# Antibody Fv variants against a DUF6883 domain-containing protein

Target, a DUF6883 domain-containing protein from Alphaproteobacteria: MATLPNGGRALVEPEKLTGYILNLAHRTGRNKARVFLAALGLSTANANVLGNALSMAAQDSEAILGRTDAFGAHYAVEFVLENEGKRALVRSLWTIRTGEDFPRLVSAFVKDRSDG

Starting Fv, numbered sequentially along each chain: VH: QVQLQQWGAGLLKPSETLSLTCAVYGVSLSGYYWYWIRQPPGKGLEWIGEINDSGITYYNPSLKSRVTISVDTSKNQFSLKLSSVTAADTAVYYCARRSRERSIPGGRGLDIWGQGTMVTVSS VL: DIQMTQSPSSLSASVGDRVTITCRASQSNYNPLNWYQQKPGKAPKLLIYATSKLQSGVPSRFSGSGSGTDFTLTISSLQPEDFATYYCQQLAGGTTTFGQGTKLEIK

Folding the sequences together gives this model.
Amino acid sequence: MATLPNGGRALVEPEKLTGYILNLAHRTGRNKARVFLAALGLSTANANVLGNALSMAAQDSEAILGRTDAFGAHYAVEFVLENEGKRALVRSLWTIRTGEDFPRLVSAFVKDRSDG
Amino acid sequence: QVQLQQWGAGLLKPSETLSLTCAVYGVSLSGYYWYWIRQPPGKGLEWIGEINDSGITYYNPSLKSRVTISVDTSKNQFSLKLSSVTAADTAVYYCARRSRERSIPGGRGLDIWGQGTMVTVSS
Amino acid sequence: DIQMTQSPSSLSASVGDRVTITCRASQSNYNPLNWYQQKPGKAPKLLIYATSKLQSGVPSRFSGSGSGTDFTLTISSLQPEDFATYYCQQLAGGTTTFGQGTKLEIK
């Protein structure tokens, strides 16, 4: 199983979660945030639940290399997240920037419901 | 049983190169991260650098221009070189292993340490 | 770079006391935090990994908690062998960072 290169040093910036991924007021991200709330009960008020899960997935889950370009190498990591009795498949997107050697979280969204 | 034994010269003059070796017993180098950490007398722990299971090194930015960490897989050893030493480099130097548990996050503590080597840089 | 600041830098306590040591990261991240104990003349010993999990052989009076920027090591009932210096440690991005240490002395 191939994991993220240097996934133990993966960086999840809190502003990415509270300002974008879980932000119900974000112009382009609010639909993702609504799905996180509906499917998993996640919002900015409990962003640490998602942040901790993303950090764990970066270390332990299979990663799929996508594009490599002038900005870096881009990976996807999927994992099941459970919260408050609800489960969903989360897809997370990561970049190892050119000149760096650790992954940074770019985005995340609920992909499929694993339990309905 | 995993053990780390370390050695190297303990007394240096300014401008010399510090050279330490850590031998690993009971496990191969692959699959782990191998660390150098130092502690000046009466002071705290300072990370110097590490080498991962792919041979990639990570160095403390404040030391990066002077540090080389390398492996010798045939001897199951890794080493530290620190060039251009000064009195500020006087410290106990430790080698260590970062623990790994594949199935849970944070099983990445430094679980095995060498006994330390006191290095004194004379004035 | 992440800097780790421990509080207090030193403290005196009596056997049987509850002791709390804190570690603050200069910026929030979701990586777990480790705790080490060091006695004079000896190498550090891993106590807590993954923020809250006890390393094998560590007594249950030790516990860890926290998230974000604020992490805590607690000793529920201090024993004579617990007088030592304690360090927190985290990996984040391109660095590995130790706190400056907290020296725990007998009162």
């Amino acid at each position: 199983m191939a994991t993220l290169p240097n996934g133990g040093r993966a960086l999840v910036e809190p502003e990415k979660l509270t300002g974008y991924i879980l932000n119900l007021a974000h112009r382009t991200g609010r639909n993702k945030a609504r799905v996180f709330l509906a499917a998993l009960g996640l919002s900015t008020a409990n962003a640490n639940v998602l942040g901790n899960a993303l950090s764990m997935a970066a270390q332990d889950s299979e990663a799929i290399l996508g594009r490599t370009d002038a900005f870096g190498a881009h990976y996807a990591v999927e994992f099941v997240l459970e919260n408050e009795g609800k489960r969903a498949l989360v897809r997370s997107l990561w970049t190892i920037r050119t000149g760096e050697d650790f992954p940074r979280l770019v985005s995340a969204f609920v992909k499929d419901r694993s339990d309905g | 049983q995993v053990q780390l034994q370390q050695w190297g010269a303990g007394l240096l003059k300014p401008s010399e190169t510090l050279s330490l070796t850590c031998a690993v017993y009971g496990v191969s180098l692959s699959g782990y991260y191998w660390y150098w950490i130092r502690q000046p007398p009466g002071k705290g722990l300072e990370w110097i650098g590490e080498i991962n299971d792919s041979g990639i090194t990570y160095y403390n930015p404040s030391l990066k221009s002077r540090v080389t960490i390398s492996v010798d897989t045939s001897k199951n050893q890794f080493s530290l070189k620190l060039s251009s030493v000064t009195a500020a480099d006087t410290a106990v130097y430790y080698c260590a292993r970062r623990s790994r548990e594949r199935s849970i996050p944070g099983g990445r503590g430094l679980d095995i340490w060498g006994q330390g080597t006191m290095v004194t840089v004379s004035s | 770079d992440i800097q780790m600041t421990q509080s207090p830098s030193s403290l005196s306590a009596s056997v049987g006391d509850r002791v709390t040591i804190t570690c603050r990261a200069s910026q929030s991240n979701y990586n777990p935090l480790n705790w080490y104990q060091q006695k004079p003349g000896k190498a550090p010993k891993l106590l807590i990994y993954a923020t809250s999990k006890l390393q094998s052989g560590v007594p249950s009076r030790f516990s860890g908690s926290g998230s974000g920027t604020d992490f805590t090591l607690t000793i529920s009932s201090l024993q004579p062998e617990d007088f030592a210096t304690y360090y927190c440690q985290q990996l984040a991005g391109g660095t590995t960072t130790f706190g400056q240490g907290t020296k725990l002395e007998i009162k």

Nothing was measured in a laboratory; every structure and every effect described here is a computed prediction.

Round 1. VH Y58R was predicted to be damaging relative to the starting design, which remained the incumbent. VH Tyr58, in CDR-H2, had rested against target Asp101, whereas the arginine variant could not be placed reliably on the target. Arginine might have paired with that aspartate, but target Arg9 also lay nearby, and repulsion may have outweighed the attraction.

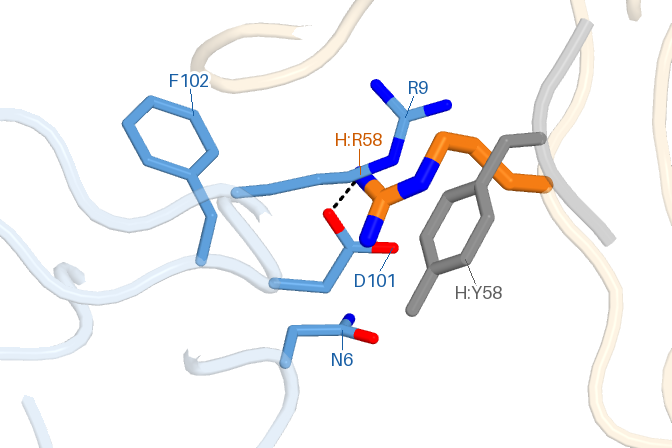
VH Y58R, with the old side chain in gray, the new one in orange, and target Asn6, Arg9, Asp101 and Phe102 in blue. These views use one predicted model apiece and draw its polar contacts as dashes; only those that persist from model to model count as bonds in the text.

Round 2. The calculation disfavored VH G106R, and it was discarded. VH Gly106, in CDR-H3, had made no consistent contact with the target, yet the mutant's binding mode was uncertain. The contacts offered no explanation, although the loop may have needed the backbone freedom of glycine.

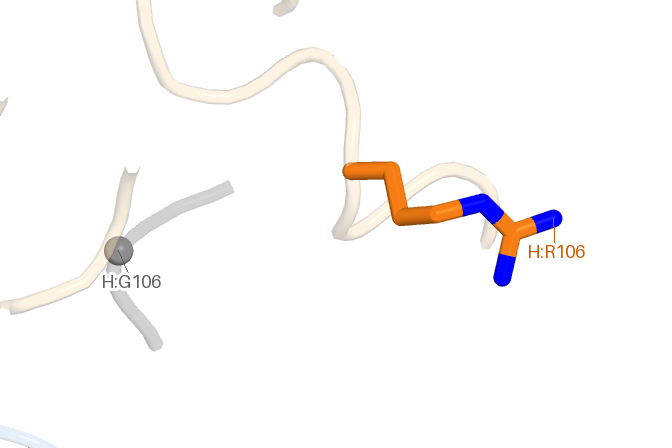
VH G106R overlaid on the earlier design's pose, with no target residue close enough to be drawn.

Round 3. VL Y30I was predicted to be severely damaging. In CDR-L1, VL Tyr30 had lain against target Val12 and the helical residues Pro14, Leu17, Asn48, Gly51 and Asn52, while its backbone formed a hydrogen bond to target Ser55. With isoleucine, no dependable complex emerged. A short, branched side chain probably could not cover this broad, partly polar surface as the aromatic ring had, and tyrosine was kept.

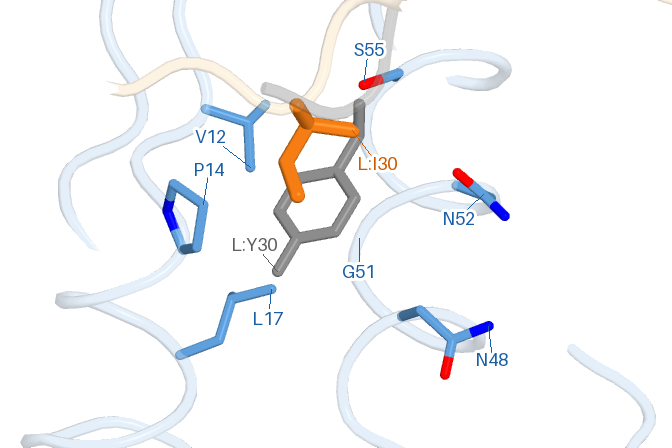
VL Y30I beside target Val12, Pro14, Leu17, Asn48, Gly51, Asn52 and Ser55.

Round 4. Together, VH Y58N and VH R102G were favored by the calculation and became the new incumbent. VH Asn58 formed a hydrogen bond to target Asp101, where tyrosine had only packed. In CDR-H3, VH Arg102 had merely grazed target Met1 and Asp60, but the glycine made a main-chain hydrogen bond with target Gln59. VH Arg108, already bonded to Gln59, gained a salt bridge to Asp60. Both sites thus acquired polar interactions, and the benefit could not be divided between them.

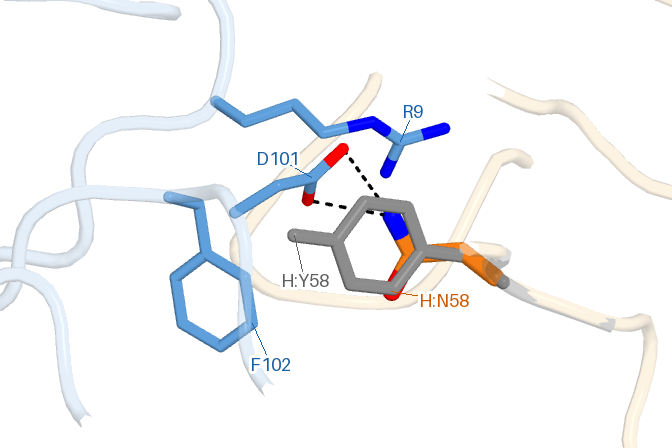
VH Y58N near target Arg9, Asp101 and Phe102, with the old binder overlaid on the new pose.

Round 5. VL L91W was strongly disfavored and was dropped. VL Leu91, in CDR-L3, had fitted against target Gly8 and Arg9; the tryptophan variant had no well-defined position on the target. The rigid indole was probably too large for a space so close to the target loop.

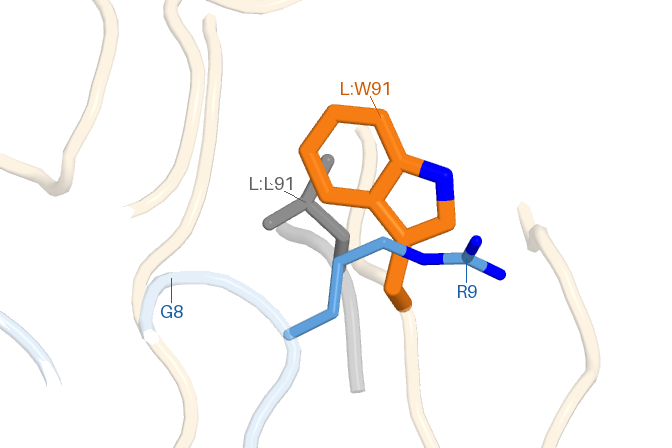
VL L91W beside target Gly8 and Arg9.

Round 6. VH I56K was predicted to be advantageous and joined the incumbent. Both the old and the new CDR-H2 side chain packed against target Asp101. Elsewhere, VH Glu50 gained a hydrogen bond to target Asn6, and VH Asn58 lost its bond to Asp101. No salt bridge from the lysine was modelled, but a positive charge near the aspartate plausibly suited the site better than a plain hydrocarbon.

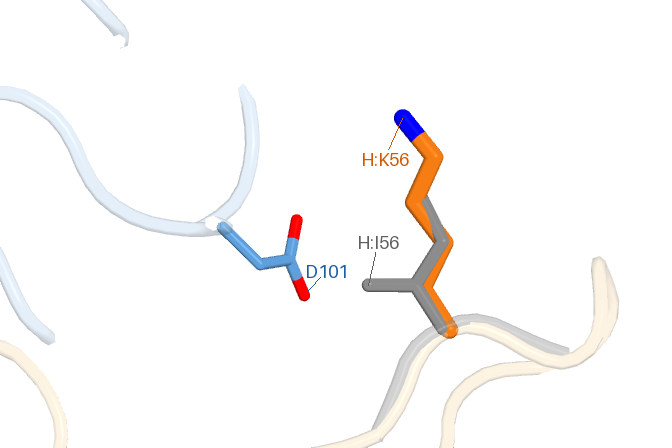
VH I56K next to target Asp101, with the old binder overlaid on the new pose.

Round 7. The calculation went heavily against VH Y35D, leaving the incumbent unchanged. VH Tyr35, in CDR-H1, had formed a hydrogen bond to target Arg9, and with aspartate the complex could not be modelled with confidence. Although opposite in charge to the arginine, aspartate was probably too short to reach it and left vacant the space the ring had filled.

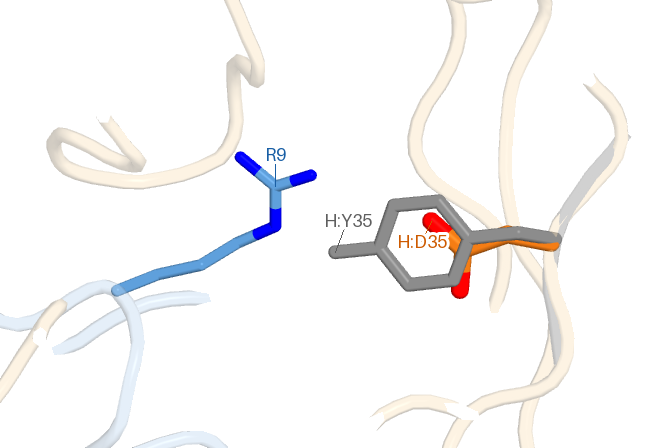
VH Y35D near target Arg9, with the variant overlaid on the earlier design's pose.

Round 8. The pair VL Y30E and VL A92D was predicted to be highly damaging and was rejected. VL Tyr30 had covered the patch around target Pro14 and Leu17, while VL Ala92, in CDR-L3, had only brushed target Arg9 and Leu11. No reliable binding mode remained. Carboxylates are costly to bury against hydrophobic groups, so either mutation could have contributed, though round 3 made the loss of the ring a likely cause.

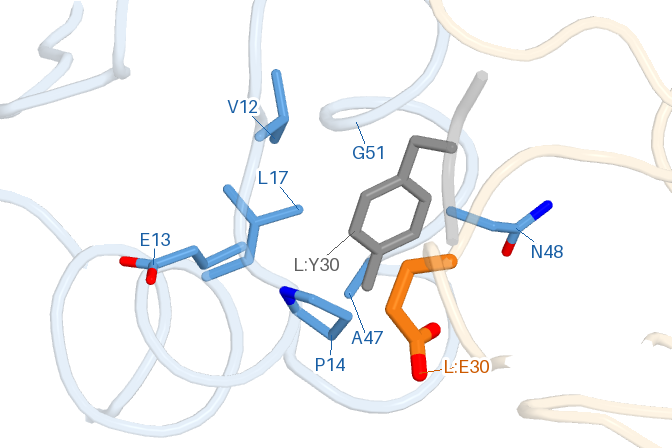
VL Y30E with target Val12, Glu13, Pro14, Leu17, Ala47, Asn48 and Gly51.

Round 9. VH N58Y, a return to the starting residue, was strongly disfavored. VH Asn58 had been packing against target Arg9; tyrosine touched Asn6 and Asp101 as well, and VL Asn31 gained a hydrogen bond to the backbone of target Ala10. However, VH Tyr35 lost its bond to Arg9, and VH Glu50 lost both its packing there and its bond to Asn6. The ring appeared to make its extra contacts at its neighbors' expense. Asparagine was retained, now with evidence of its own value in this background.

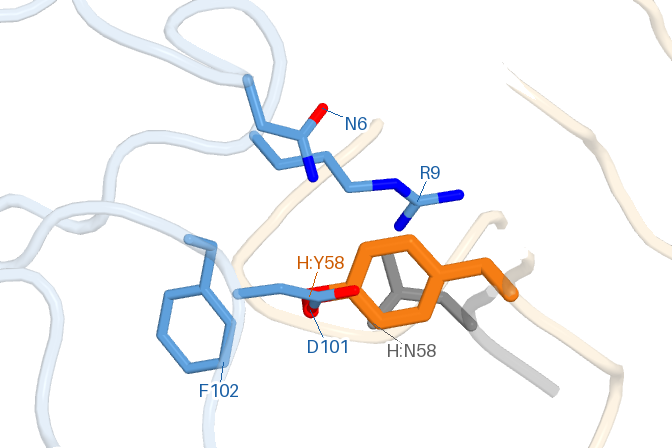
VH N58Y among target Asn6, Arg9, Asp101 and Phe102.

Round 10. Combining VH Y33M with VH N58D was predicted to do severe damage, and neither was adopted. VH Tyr33, in CDR-H1, had leaned on target Asn6, and VH Asn58 on target Arg9. The double mutant's placement was uncertain. Methionine removed a ring and a hydroxyl, while aspartate put a negative charge near target Asp101; either might have been responsible.

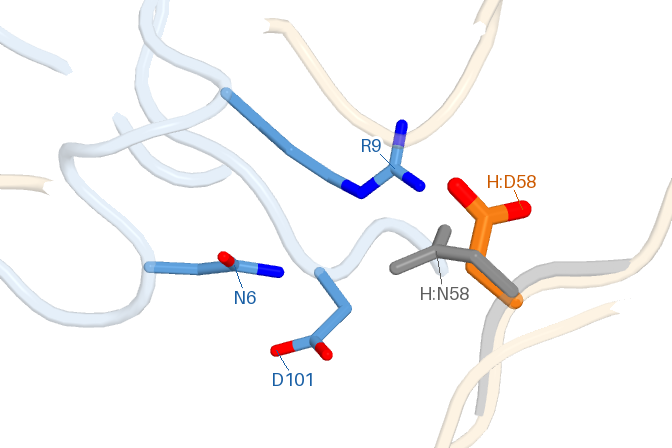
VH N58D near target Asn6, Arg9 and Asp101, with the variant overlaid on the earlier design's pose.

Round 11. The calculation favored VL A92Y, which was carried forward. Where alanine had scarcely reached target Arg9 and Leu11, tyrosine packed against Leu11. VL Asn31 also gained a hydrogen bond to the backbone of target Ala10, although the VH framework residue Trp47 lost its contact with Arg9. The ring seemed to fill unused space beside a hydrophobic side chain, one position along from where added bulk had been disfavored in round 5.

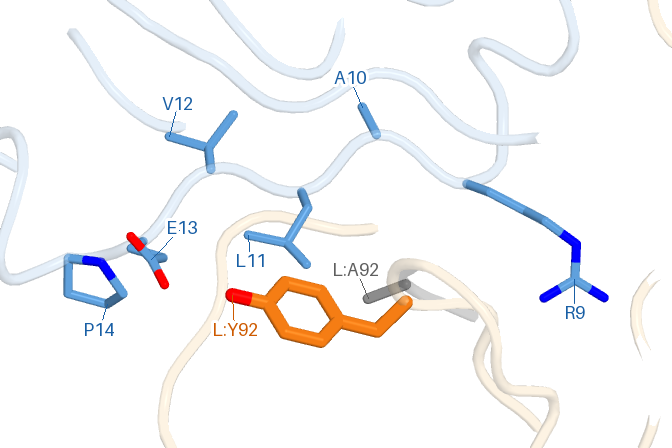
VL A92Y alongside the target stretch from Arg9 to Pro14.

Round 12. The reversion VH K56I was predicted to be damaging, so lysine stayed. Either residue packed against target Asp101. With isoleucine, VH Asn58 traded a hydrogen bond to the backbone of Asp101 for one to its side chain, and VH Glu101 and VL Leu91 gained contacts with target Gly8. These changes did not clearly account for the decline, but the result agreed with round 6 in suggesting a preference for positive charge here.

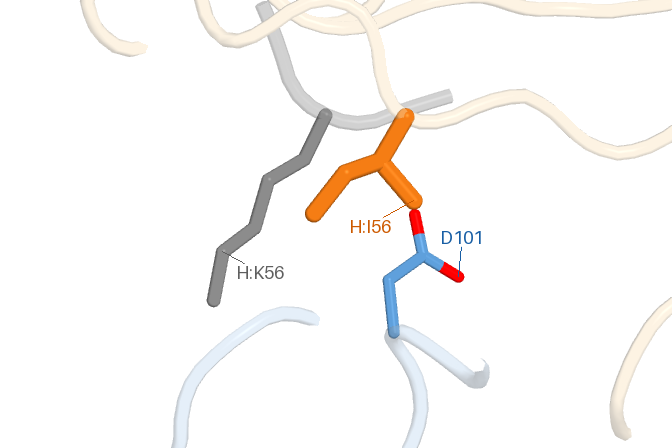
VH K56I next to target Asp101.

Round 13. VL S28G with VL G94P was predicted to be advantageous, and both entered the incumbent. Position 28, in CDR-L1, only skimmed target Pro14 before and after. In CDR-L3, VL Gly94 had been in marginal contact with target Arg9 and Phe102, whereas proline packed against Phe102; VL Leu91 also regained contact with target Gly8. Proline sits well against aromatic rings and may have stiffened the loop. The contacts therefore pointed to position 94, but neither mutation was tested alone.

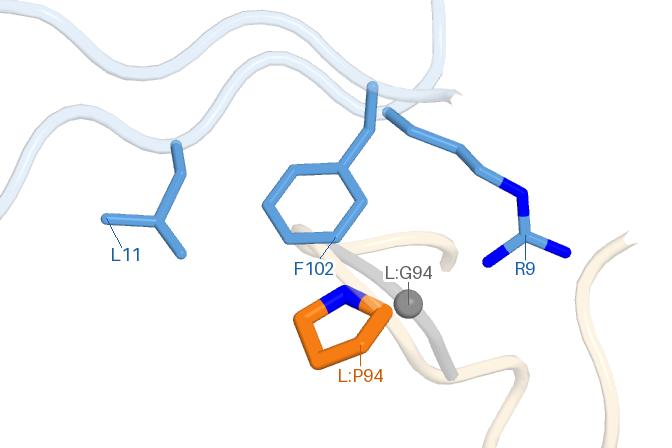
VL G94P with target Arg9, Leu11 and Phe102.

Round 14. Made together, VH R98Q and VL P32Q were strongly disfavored and were set aside. VH Arg98, in CDR-H3, had formed a hydrogen bond to target Asn6 despite lying near the like charge of target Arg9. VL Pro32, in CDR-L1, had lightly touched target Gln59. Neither glutamine kept a steady contact, and VH Glu50 lost its bond to Asn6 and its packing on Arg9, along with its proximity to target Asp101. Relief of charge repulsion apparently did not repay these losses, though the blame could not be assigned to one mutation.

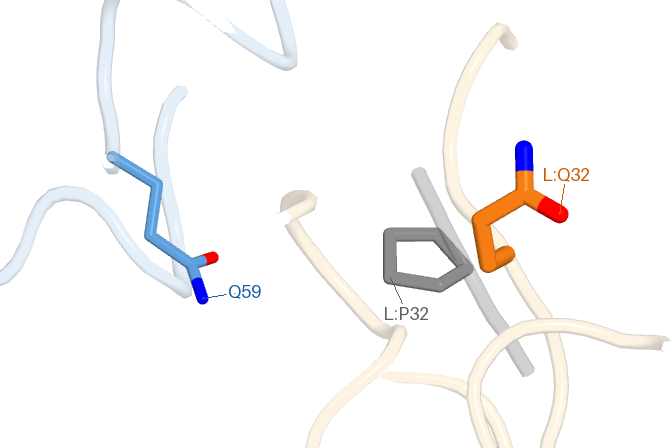
VL P32Q near target Gln59.

Round 15. For VL Y30T, the prediction was severe damage, and the incumbent stood. Of the broad surface that tyrosine had covered, threonine touched only target Gly51, and the backbone bond to target Ser55 was gone. The Fv shifted: VH Lys56 gained a salt bridge to target Asp101, and it and VH Asn58 reached target Asn6, while VH Tyr33 and Glu50 lost their hydrogen bonds to that residue. With rounds 3 and 8, this suggested that the ring anchored the orientation of the whole Fv.

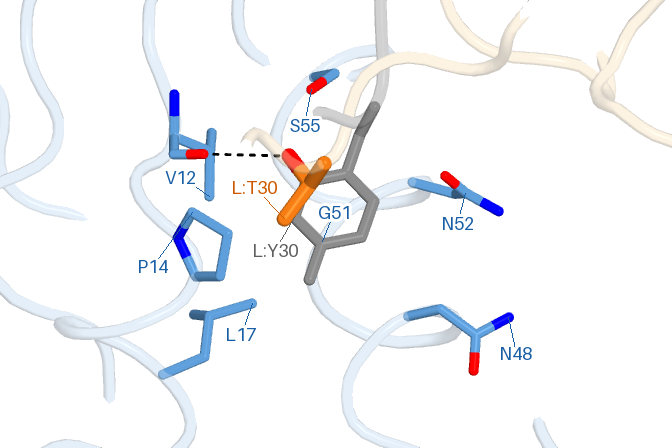
VL Y30T beside target Val12, Pro14, Leu17, Asn48, Gly51, Asn52 and Ser55.

Round 16. VH N58D plus VL Y92R was heavily disfavored and went no further. VH Asn58 had packed on target Arg9 and bonded to the backbone of target Asp101; aspartate did neither and faced the like charge of Asp101. VL Arg92 still touched target Leu11 but lacked the tyrosine's hydrogen bond to the backbone of target Val12. VH Tyr33 and Glu50 lost their bonds to target Asn6, and new CDR-H3 contacts with target Thr3 and Gly7 did not compensate. Repulsion at position 58 would also fit round 10, but that mutation was never isolated.

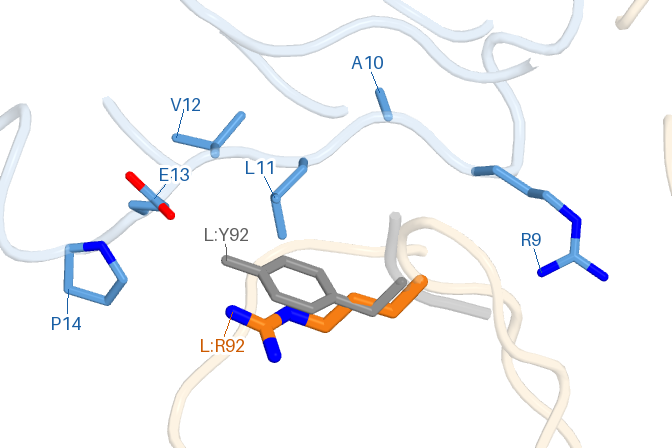
VL Y92R alongside the target stretch from Arg9 to Pro14.

Round 17. VL L91M was predicted to be tolerated, with essentially no change, and the incumbent kept its leucine. Methionine packed against target Gly8 and Arg9 just as leucine had, while VH Glu101 picked up contacts with target Asn6 and Gly7 to no evident benefit. Unlike tryptophan, a flexible hydrophobic side chain of similar size appeared to fit.

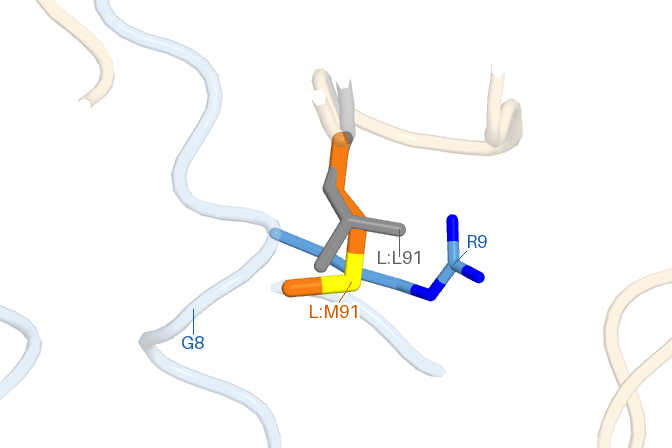
VL L91M beside target Gly8 and Arg9.

The best design overall was the incumbent from round 13. It carried VH I56K, Y58N and R102G with VL S28G, A92Y and G94P, had a confidently modelled interface, and was predicted to be far better than the start.

Final Fv: VH: QVQLQQWGAGLLKPSETLSLTCAVYGVSLSGYYWYWIRQPPGKGLEWIGEINDSGKTNYNPSLKSRVTISVDTSKNQFSLKLSSVTAADTAVYYCARRSREGSIPGGRGLDIWGQGTMVTVSS VL: DIQMTQSPSSLSASVGDRVTITCRASQGNYNPLNWYQQKPGKAPKLLIYATSKLQSGVPSRFSGSGSGTDFTLTISSLQPEDFATYYCQQLYGPTTTFGQGTKLEIK

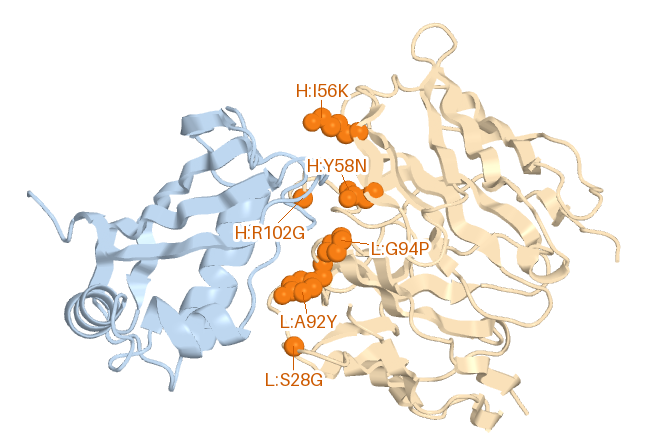
The final complex, with the target in pale blue, the binder in pale orange, and side chains that differ from the start as orange spheres.

Overall, the predictions favored a binder with a tyrosine at VL 30 to cover the helical patch around target Pro14, Leu17 and Gly51, and a close-fitting cradle for target Arg9. That cradle combined a salt bridge from VH Glu50, hydrogen bonds from VH Tyr35, VL Thr96 and the CDR-L3 backbone, and packing from VH Trp47 and a medium-sized hydrophobic residue at VL 91. Polar groups completed the modelled interface: VH Tyr33, Glu50 and Arg98 bonded to target Asn6, VH Arg108 to Gln59 and Asp60, and VL Asn31 to Ala10 and Ser55.

Beside target Asp101, the calculation preferred lysine at VH 56 and a small neutral amide at VH 58. It favored tyrosine at VL 92 against target Leu11 and, as parts of paired mutations, proline at VL 94 against target Phe102 and glycines at VH 102 and VL 28. It counted against smaller side chains at VL 30, tryptophan at VL 91, tyrosine or arginine at VH 58, aspartate at VH 35 and arginine at VH 106. Every variant that introduced an acidic residue was also strongly disfavored, even when that residue lay near target Arg9.